# Fitting a helical minibinder to a Helicobacter ASCH domain

A protein surface that mixes aromatic rings, positive charges and exposed loop backbone poses an awkward chemical problem. The rings favor being covered, but polar groups give up water at a cost unless a new partner takes its place. The target here, an ASCH domain-containing protein from Helicobacter, presented such a surface to an 80-residue helical minibinder.

Target sequence: MAFIQKKLTMALKKQWFEAVKNGSKKYEIRPCTPYWEKRLSKSYDVIVFTLGYPKRNDLKRMVSKEFVGIKNVSKQELFELVSVEETAFIQKTFPHIHHFFLIVFDEWDKDFIL

Starting binder: MSPIEKGEELLKKYLTPSQKERAAEIFQDIAEDFEENFNYIMNNAPDYSEEDLRESLKHLYEDMFADVLALIYAIRKADQ

Folding the sequences together gives this model.
């Protein structure tokens, strides 16, 4: 039986890429839109965060995490789960979005399962 | 036509002038992210094979258009 890992690749600005690498950023967030709803409803095994759009084998510009899950959260729920800094970023980037996909990949769910 | 010009054409086609004004900052953020990523790729283009460069630009284009279309959709829905 051939098993191919499904990867979700997300290009991040340096600020957020480094925050993922050092563990200070524990969730990635996308607006609940038709495009993201469809893209995130697929089964994924791995999420790869990249610094920009590097060559795929450029491991220094990539951080791979286990894809744990997606949670649809209201804006209010999201702001209770993320830092004040990330809340301000989300408000600036996706105004008038009432629901977000919370992409879970960090120690929280992995440590919870262990 | 550039991806940003295509994005602006979509905004003009599907949003009222008032909706376009409210969408402008979000579209600007999308456009800036696209240009920043595009310039990053092009500045490092010699490190890419031609195939890898093409694939990187395709991925960037898909992400940019997804963000623009999502913005249009959300703005129209909010006014309904």
């Amino acid at each position: 039986m051939a098993f191919i890992q499904k990867k979700l690749t997300m290009a991040l600005k340096k600020q957020w890429f480094e925050a993922v690498k050092n563990g200070s950023k524990k969730y990635e967030i996308r607006p609940c839109t038709p495009y993201w709803e469809k893209r995130l409803s697929k089964s994924y095994d791995v999420i790869v965060f990249t610094l920009g759009y590097p060559k795929r084998n450029d491991l220094k510009r990539m951080v791979s995490k286990e894809f744990v899950g997606i949670k649809n959260v209201s804006k209010q729920e999201l702001f209770e789960l993320v830092s004040v800094e990330e809340t301000a970023f989300i408000q600036k980037t996706f105004p008038h979005i009432h629901h977000f996909f919370l992409i879970v990949f960090d120690e929280w769910d992995k440590d919870f399962i262990l | 036509m550039s991806p940003i010009e295509k994005g602006e054409e979509l905004l003009k086609k599907y949003l009222t002038p008032s909706q376009k004004e409210r969408a402008a900052e979000i579209f600007q953020d999308i456009a800036e992210d696209f240009e920043e990523n595009f310039n990053y790729i092009m500045n490092n283009a010699p490190d890419y094979s031609e195939e890898d460069l093409r694939e990187s630009l395709k991925h960037l284009y898909e992400d940019m258009f997804a963000d623009v279309l999502a913005l249009i959709y959300a703005i129209r829905k909010a006014d309904q």

All structures and effects below were computed by a predictive model, and none was confirmed by experiment. A script chose the replacements, making each variant from the running best.

## Variant 1: Asn44 to Trp

Asn44, in the binder's second helix, became Trp. The starting design had no reliable placement on the target, so the asparagine had no contacts to assign. The predicted effect on affinity was detrimental.

The variant could not be placed reliably either, which left the decline unexplained. The starting design remained the running best.

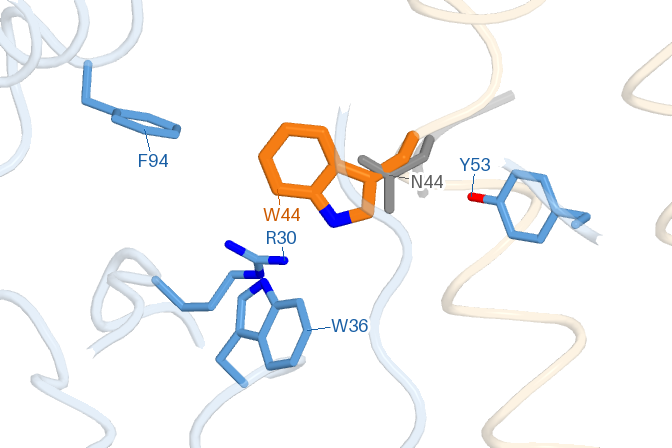
Asn44 to Trp, with the old binder laid onto the new pose, the old side chain gray, the new one orange, and target Arg30, Trp36, Tyr53 and Phe94 blue. These views use one predicted model apiece and draw its polar contacts as dashes; the text follows the consensus of the predictions, so the two can differ.

## Variant 2: His59 to Arg

His59, in the binder's third helix and likewise without assignable contacts, became Arg. With this replacement made, binding was predicted to be far better.

The binder now docked convincingly, with Arg59 hydrogen bonding to target Thr50 and lying against target Tyr53. Arginine's long chain ends in a flat group of hydrogen bond donors, which probably let it reach the threonine while covering the ring. Arg59 was carried forward.

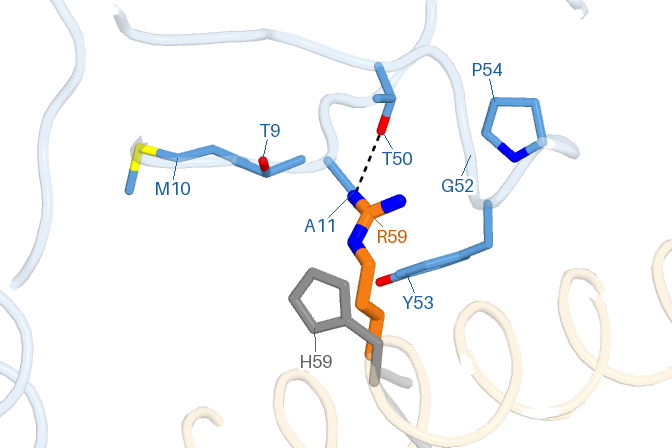
His59 to Arg, shown with target Thr50, Tyr53 and their neighbors.

## Variant 3: Arg59 to Ser and Asp63 to Val

Binder Arg59, the partner of target Thr50 and Tyr53, became Ser. One turn along, Asp63 became Val; it had formed a salt bridge with target Arg39 and both touched and hydrogen bonded to Tyr53. In this variant, the binder's modelled hold was far weaker.

No dependable docking remained. Removing two partners of the same tyrosine was a plausible cause, although this variant could not divide the blame.

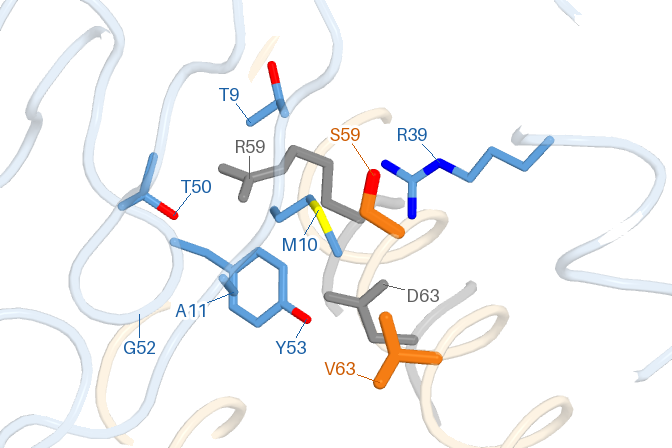
Arg59 to Ser and Asp63 to Val, with target Arg39, Thr50 and Tyr53.

## Variant 4: Ile26 to Phe and Arg59 to Ile

Ile26, in the binder's second helix, had rested against target Thr93 and Pro95. It became Phe, while binder Arg59, beside target Thr50 and Tyr53, became Ile. Predicted binding after these replacements was sharply reduced.

The binder's position again became uncertain. Isoleucine cannot supply arginine's side-chain hydrogen bond, which may have been enough, but the bulkier Phe26 could also have contributed.

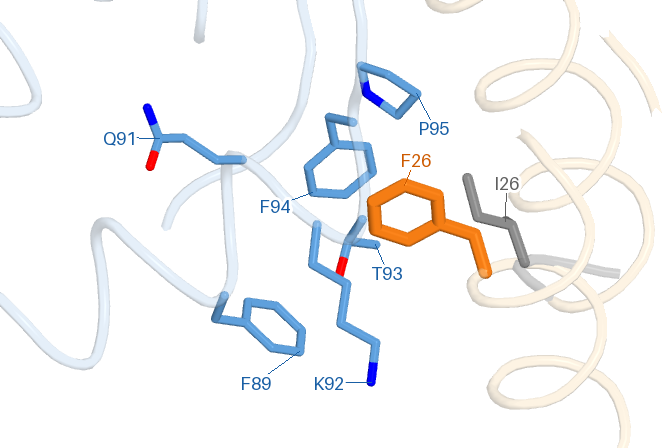
Ile26 to Phe, with the variant laid onto the earlier design's pose near target Lys92, Thr93 and Pro95.

## Variant 5: Arg59 to Trp and Ala78 to Leu

Consider next binder Arg59 to Trp, at target Thr50 and Tyr53, together with Ala78 to Leu, where the end of the third helix met target His96. The pair hurt predicted binding.

Trp59 lay against target Thr9, Ala11, Thr50 and Tyr53 but lacked the hydrogen bond, and Leu78 still touched His96. Elsewhere, polar links to target Lys92 and Lys55 appeared, while some packing on Tyr53 and His96 disappeared. Broader coverage apparently did not substitute for arginine's polar tip, though Leu78's share was unknown.

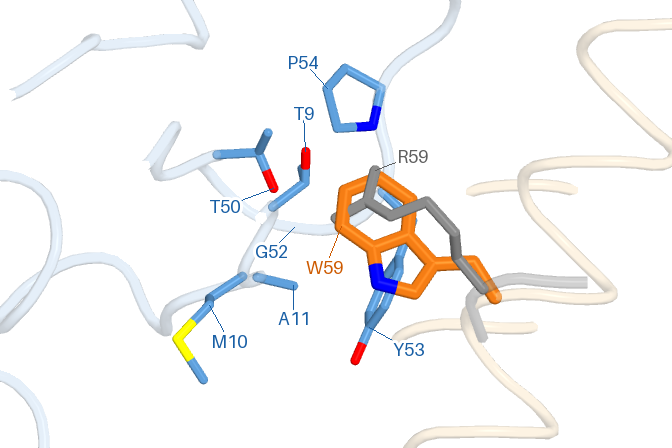
Arg59 to Trp, with target Thr9, Ala11, Thr50 and Tyr53.

## Variant 6: Asp63 to Phe

Binder Asp63, which linked target Arg39 and Tyr53, became Phe. With this replacement, the binder's computed hold loosened greatly.

The variant had no trustworthy placement. Phenylalanine offers neither a charge nor an oxygen to accept a hydrogen bond, and it needs more room, so this spot probably called for a compact polar group.

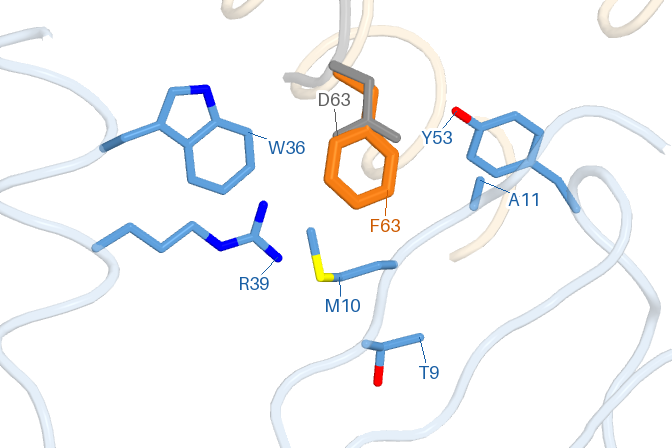
Asp63 to Phe, with target Trp36, Arg39 and Tyr53.

## Variant 7: Glu62 to Asp

Glu62, in the binder's third helix, only grazed target Tyr35 and was shortened to Asp. No appreciable effect on affinity was expected from the prediction.

Asp62 grazed the same ring, and a salt bridge appeared between binder Asp29 and target Lys92 without evident benefit. Keeping the charge at a marginal contact probably disturbed little. The running best retained Glu62.

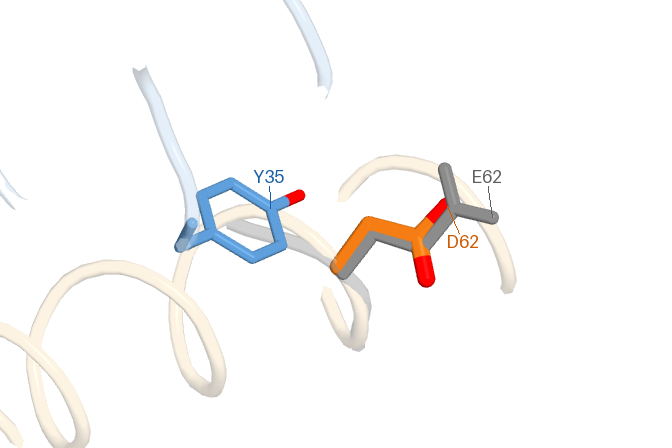
Glu62 to Asp, beside target Tyr35.

## Variant 8: Glu51 to Tyr and Tyr73 to Phe

In the binder's third helix, Glu51, salt bridged to target Arg56, became Tyr. Binder Tyr73, which covered target Thr33, Pro34 and Ile97, became Phe. With both made, binding was predicted to be comparable.

Tyr51 leaned on Arg56 and Phe73 kept the tyrosine's partners, suggesting that the ring mattered more than the hydroxyl at position 73. New hydrogen bonds to target Arg61 and Lys55 may have offset the lost salt bridge. Neither replacement was kept.

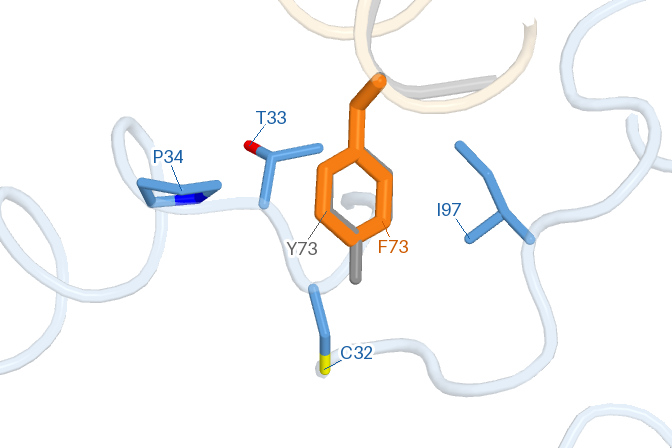
Tyr73 to Phe, with target Thr33, Pro34 and Ile97.

## Variant 9: Leu69 to Glu and Ala74 to Asp

Two nonpolar residues in the binder's third helix became acids. Leu69, against target Tyr35, became Glu, and Ala74, against target Pro95 and Ile97, became Asp. In this variant, the modelled hold was stronger.

Glu69 stayed against Tyr35 and hydrogen bonded to its backbone. Asp74 nestled along the target loop from Phe94 to Ile97, bonding to the backbone of His96 and Ile97 and to the His96 side chain. Elsewhere, binder Asp47 gained a backbone hydrogen bond to target Lys55, while binder Asp63 lost its salt bridge and some packing on target Pro95 and Trp36 went too.

Satisfying exposed backbone probably drove the gain, though neither replacement could be credited alone. Both joined Arg59 in the running best.

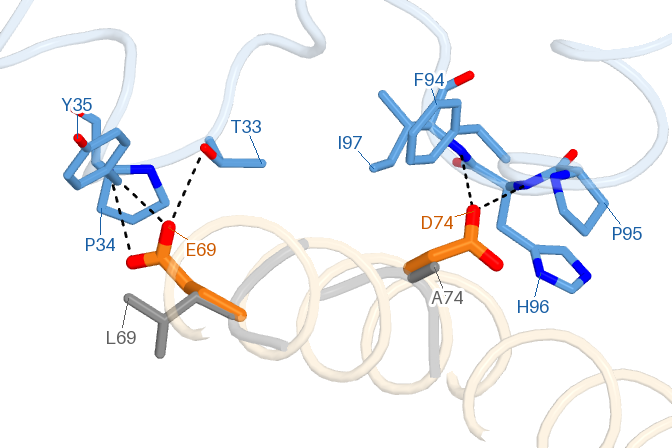
Ala74 to Asp and Leu69 to Glu, with target Tyr35 and Phe94 through Ile97.

## Variant 10: Arg59 to Ile

Binder Arg59, still engaging target Thr50 and Tyr53, became Ile, this time alone. Computed binding after the replacement was greatly reduced.

Ile59 scarcely reached Tyr53, and the binder shifted, losing contacts with target Thr93, Lys55 and Pro54. That spread of damage suggested that arginine helped set the position of the whole binder, which a short, branched hydrocarbon could not do.

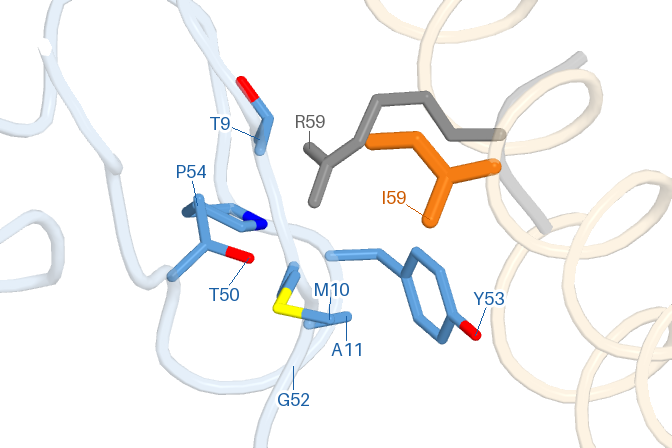
Arg59 to Ile, with target Thr50, Tyr53 and Pro54.

## Variant 11: Ser56 to Ala

Now take Ser56 to Ala, in the binder's third helix. The serine had touched target Tyr53 and hydrogen bonded to the backbone of Tyr53 and Pro54. The replacement did not noticeably change predicted binding.

Ala56 kept the packing without those bonds, and binder Asp47 lost its bond to target Lys55. The hydroxyl's bonds may only have repaid the cost of taking it out of water. Ser56 stayed.

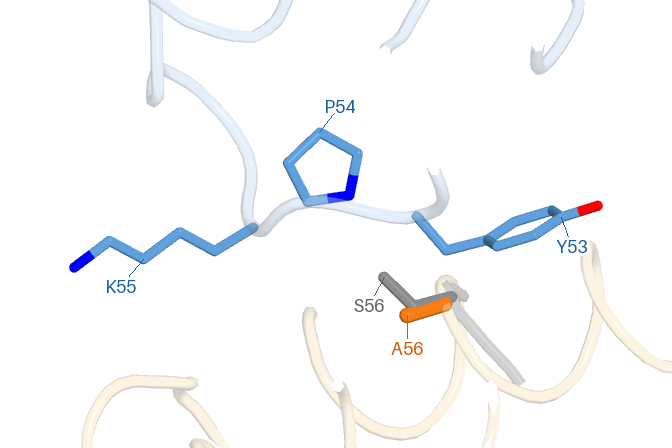
Ser56 to Ala, with target Tyr53, Pro54 and Lys55.

## Variant 12: Gln19 to Tyr

Gln19, in the binder's second helix, just brushed target His96 and became Tyr. With this replacement, the predicted hold was essentially unchanged.

Tyr19 made fuller contact with the histidine, but covering what was probably an exposed edge seemed to add little. It was not carried forward.

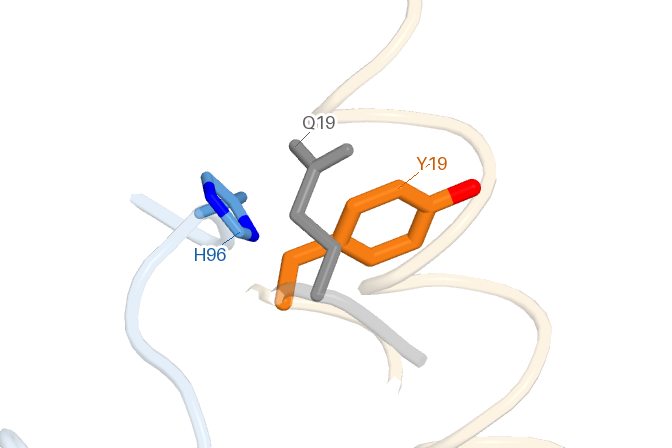
Gln19 to Tyr, beside target His96.

## Variant 13: Ser49 to Ile

Ser49, in the loop between the binder's second and third helices, had only glancing contact with target Arg56. It became Ile. The predicted effect on affinity was severely detrimental.

The binder no longer docked reliably, which so faint a contact did not explain. Serine often caps a helix or supports a turn, so isoleucine may have disturbed the binder's own shape.

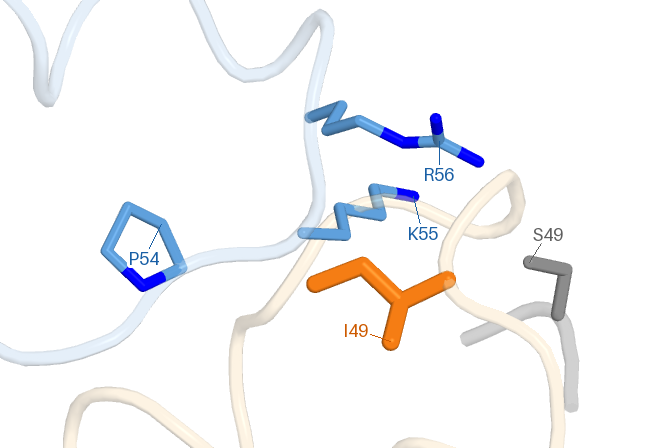
Ser49 to Ile, with the variant laid onto the earlier design's pose near target Pro54, Lys55 and Arg56.

## Variant 14: Glu25 to Ser

Glu25, in the binder's second helix, skimmed target Lys92 and became Ser. Once this was done, binding was expected to be comparable.

Ser25 had no lasting contact with the target. Despite the opposite charges, the glutamate had apparently gained little from being near the lysine. The running best stood.

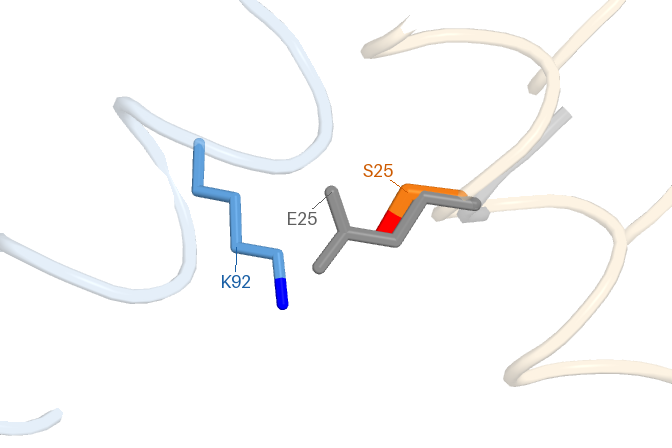
Glu25 to Ser, beside target Lys92.

## Variant 15: Asp33 to Gly and Ala70 to Leu

Asp33, in the binder's second helix, lightly touched target Lys13 and became Gly. Ala70, in the third, sat just within reach of target Pro31, Thr33, Phe94 and Ile97 and became Leu. In this variant, the computed hold was far weaker.

Gly33 made no persistent contact, while Leu70 pressed on Pro31 and Phe94. Leucine may have overfilled a shallow space, or glycine may have destabilized its helix; the two possibilities could not be separated.

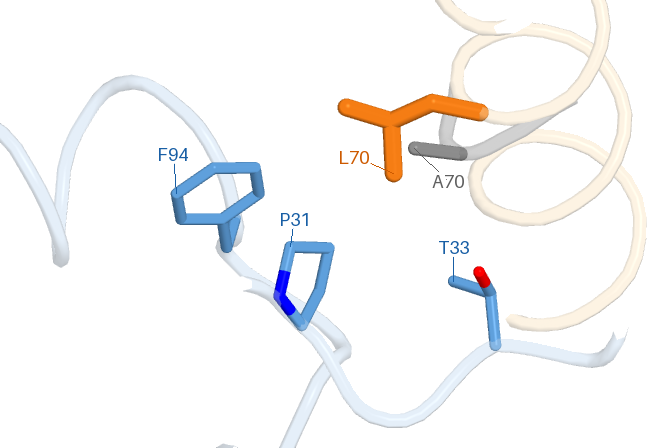
Ala70 to Leu, with target Pro31, Thr33 and Phe94.

## Variant 16: Arg22 to Gln and Glu51 to Val

Arg22, in the binder's second helix, rested on target Pro95 and became Gln. Binder Glu51, salt bridged to target Arg56, became Val. Predicted binding afterward was about the same.

Gln22 still met the proline, whereas Val51 hardly reached Arg56. As in variant 8, that salt bridge appeared dispensable. Neither replacement was adopted.

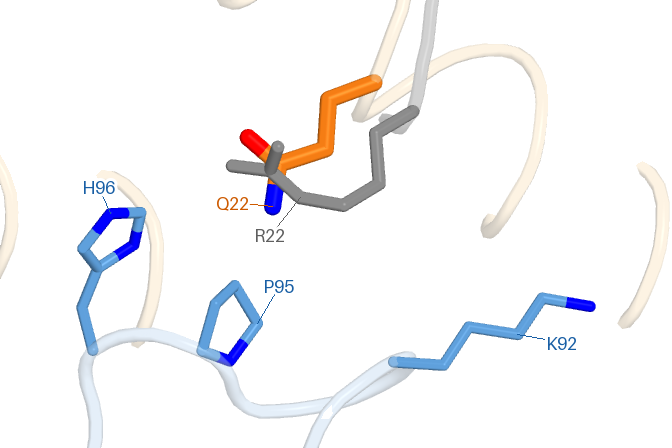
Arg22 to Gln, with target Lys92, Pro95 and His96.

## Variant 17: Asp74 to Asn

Turn to binder Asp74 to Asn. The aspartate had lain along target Phe94 through Ile97, bonding to the loop's backbone and the His96 side chain. The replacement helped predicted binding.

Asn74 kept the packing and the bonds to the His96 and Ile97 backbone, but lost the bond to the histidine side chain. A neutral amide is cheaper to bury than a carboxylate, so it plausibly served the backbone at a lower cost. Asn74 entered the running best.

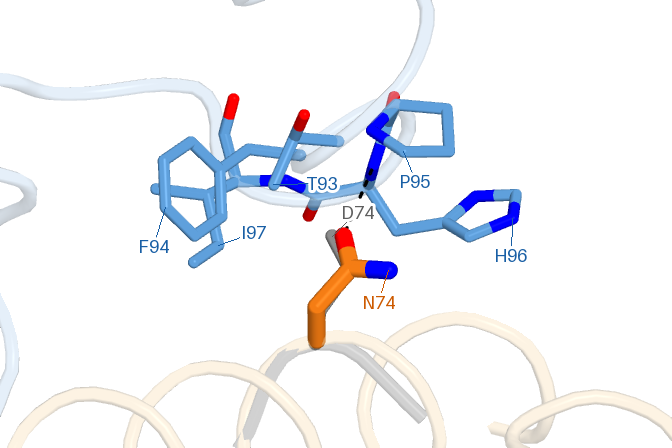
Asp74 to Asn, with target Thr93 through Ile97.

## Variant 18: Tyr40 to Glu

Tyr40, in the binder's second helix, lay against target Arg61 and hydrogen bonded to it. With Glu in its place, the modelled hold was practically unchanged.

Glu40 formed a salt bridge with Arg61, and binder Ile26 gained contact with target Lys92. One way of engaging the arginine seemed about as good as the other, and Tyr40 stayed.

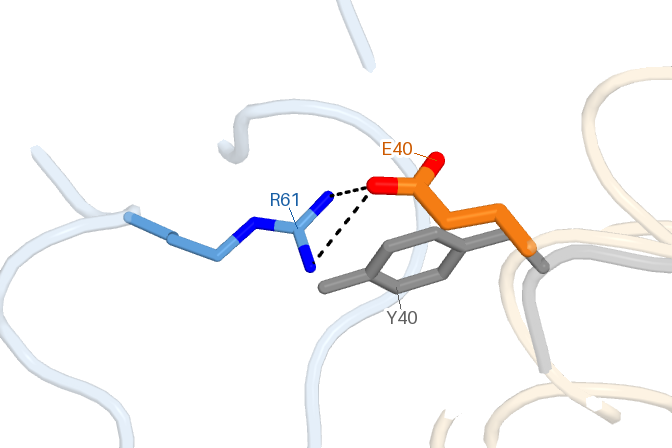
Tyr40 to Glu, beside target Arg61.

## What the target wanted

The overall best was variant 17, which differed from the start by His59 to Arg, Leu69 to Glu and Ala74 to Asn. It had a confidently modelled interface and was predicted to bind far better than the starting design.

Final binder: MSPIEKGEELLKKYLTPSQKERAAEIFQDIAEDFEENFNYIMNNAPDYSEEDLRESLKRLYEDMFADVEALIYNIRKADQ

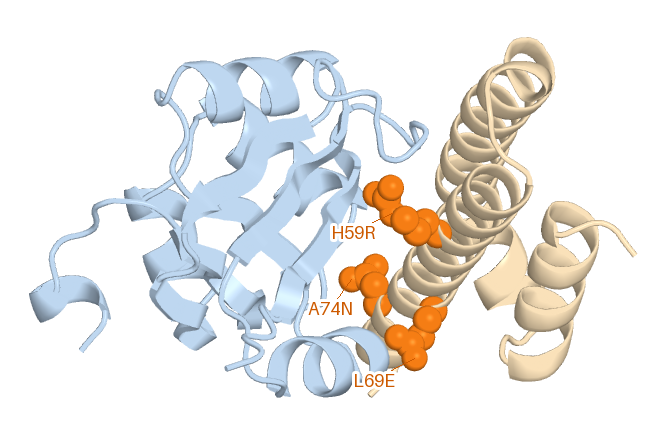
The final complex, with the target pale blue, the binder pale orange and side chains that differ from the start as orange spheres.

The predictions favored a third helix that engaged two regions of the target. Around target Tyr53, they preferred binder Arg59, long enough to cover the ring and bond to target Thr50, alongside a compact, polar Asp63. Since variant 9 improved despite losing the Asp63 salt bridge, that residue's bond to the tyrosine may have been its more useful role.

Along target Phe94 through Ile97, they favored a small hydrogen bonding side chain at binder position 74, with neutral Asn ahead of Asp. Nearby, binder Glu69 reached the backbone of target Tyr35, though its contribution was never isolated, and either Tyr or Phe seemed to serve at binder position 73.

The replacements tried at binder positions 19, 22, 25, 40, 51, 56 and 62 made little predicted difference, even when they added or removed attractive-looking contacts. The predictions argued against hydrophobic replacements at binder positions 59 and 63, isoleucine in place of the loop's Ser49, and the combination of Gly33 with a bulky Leu70.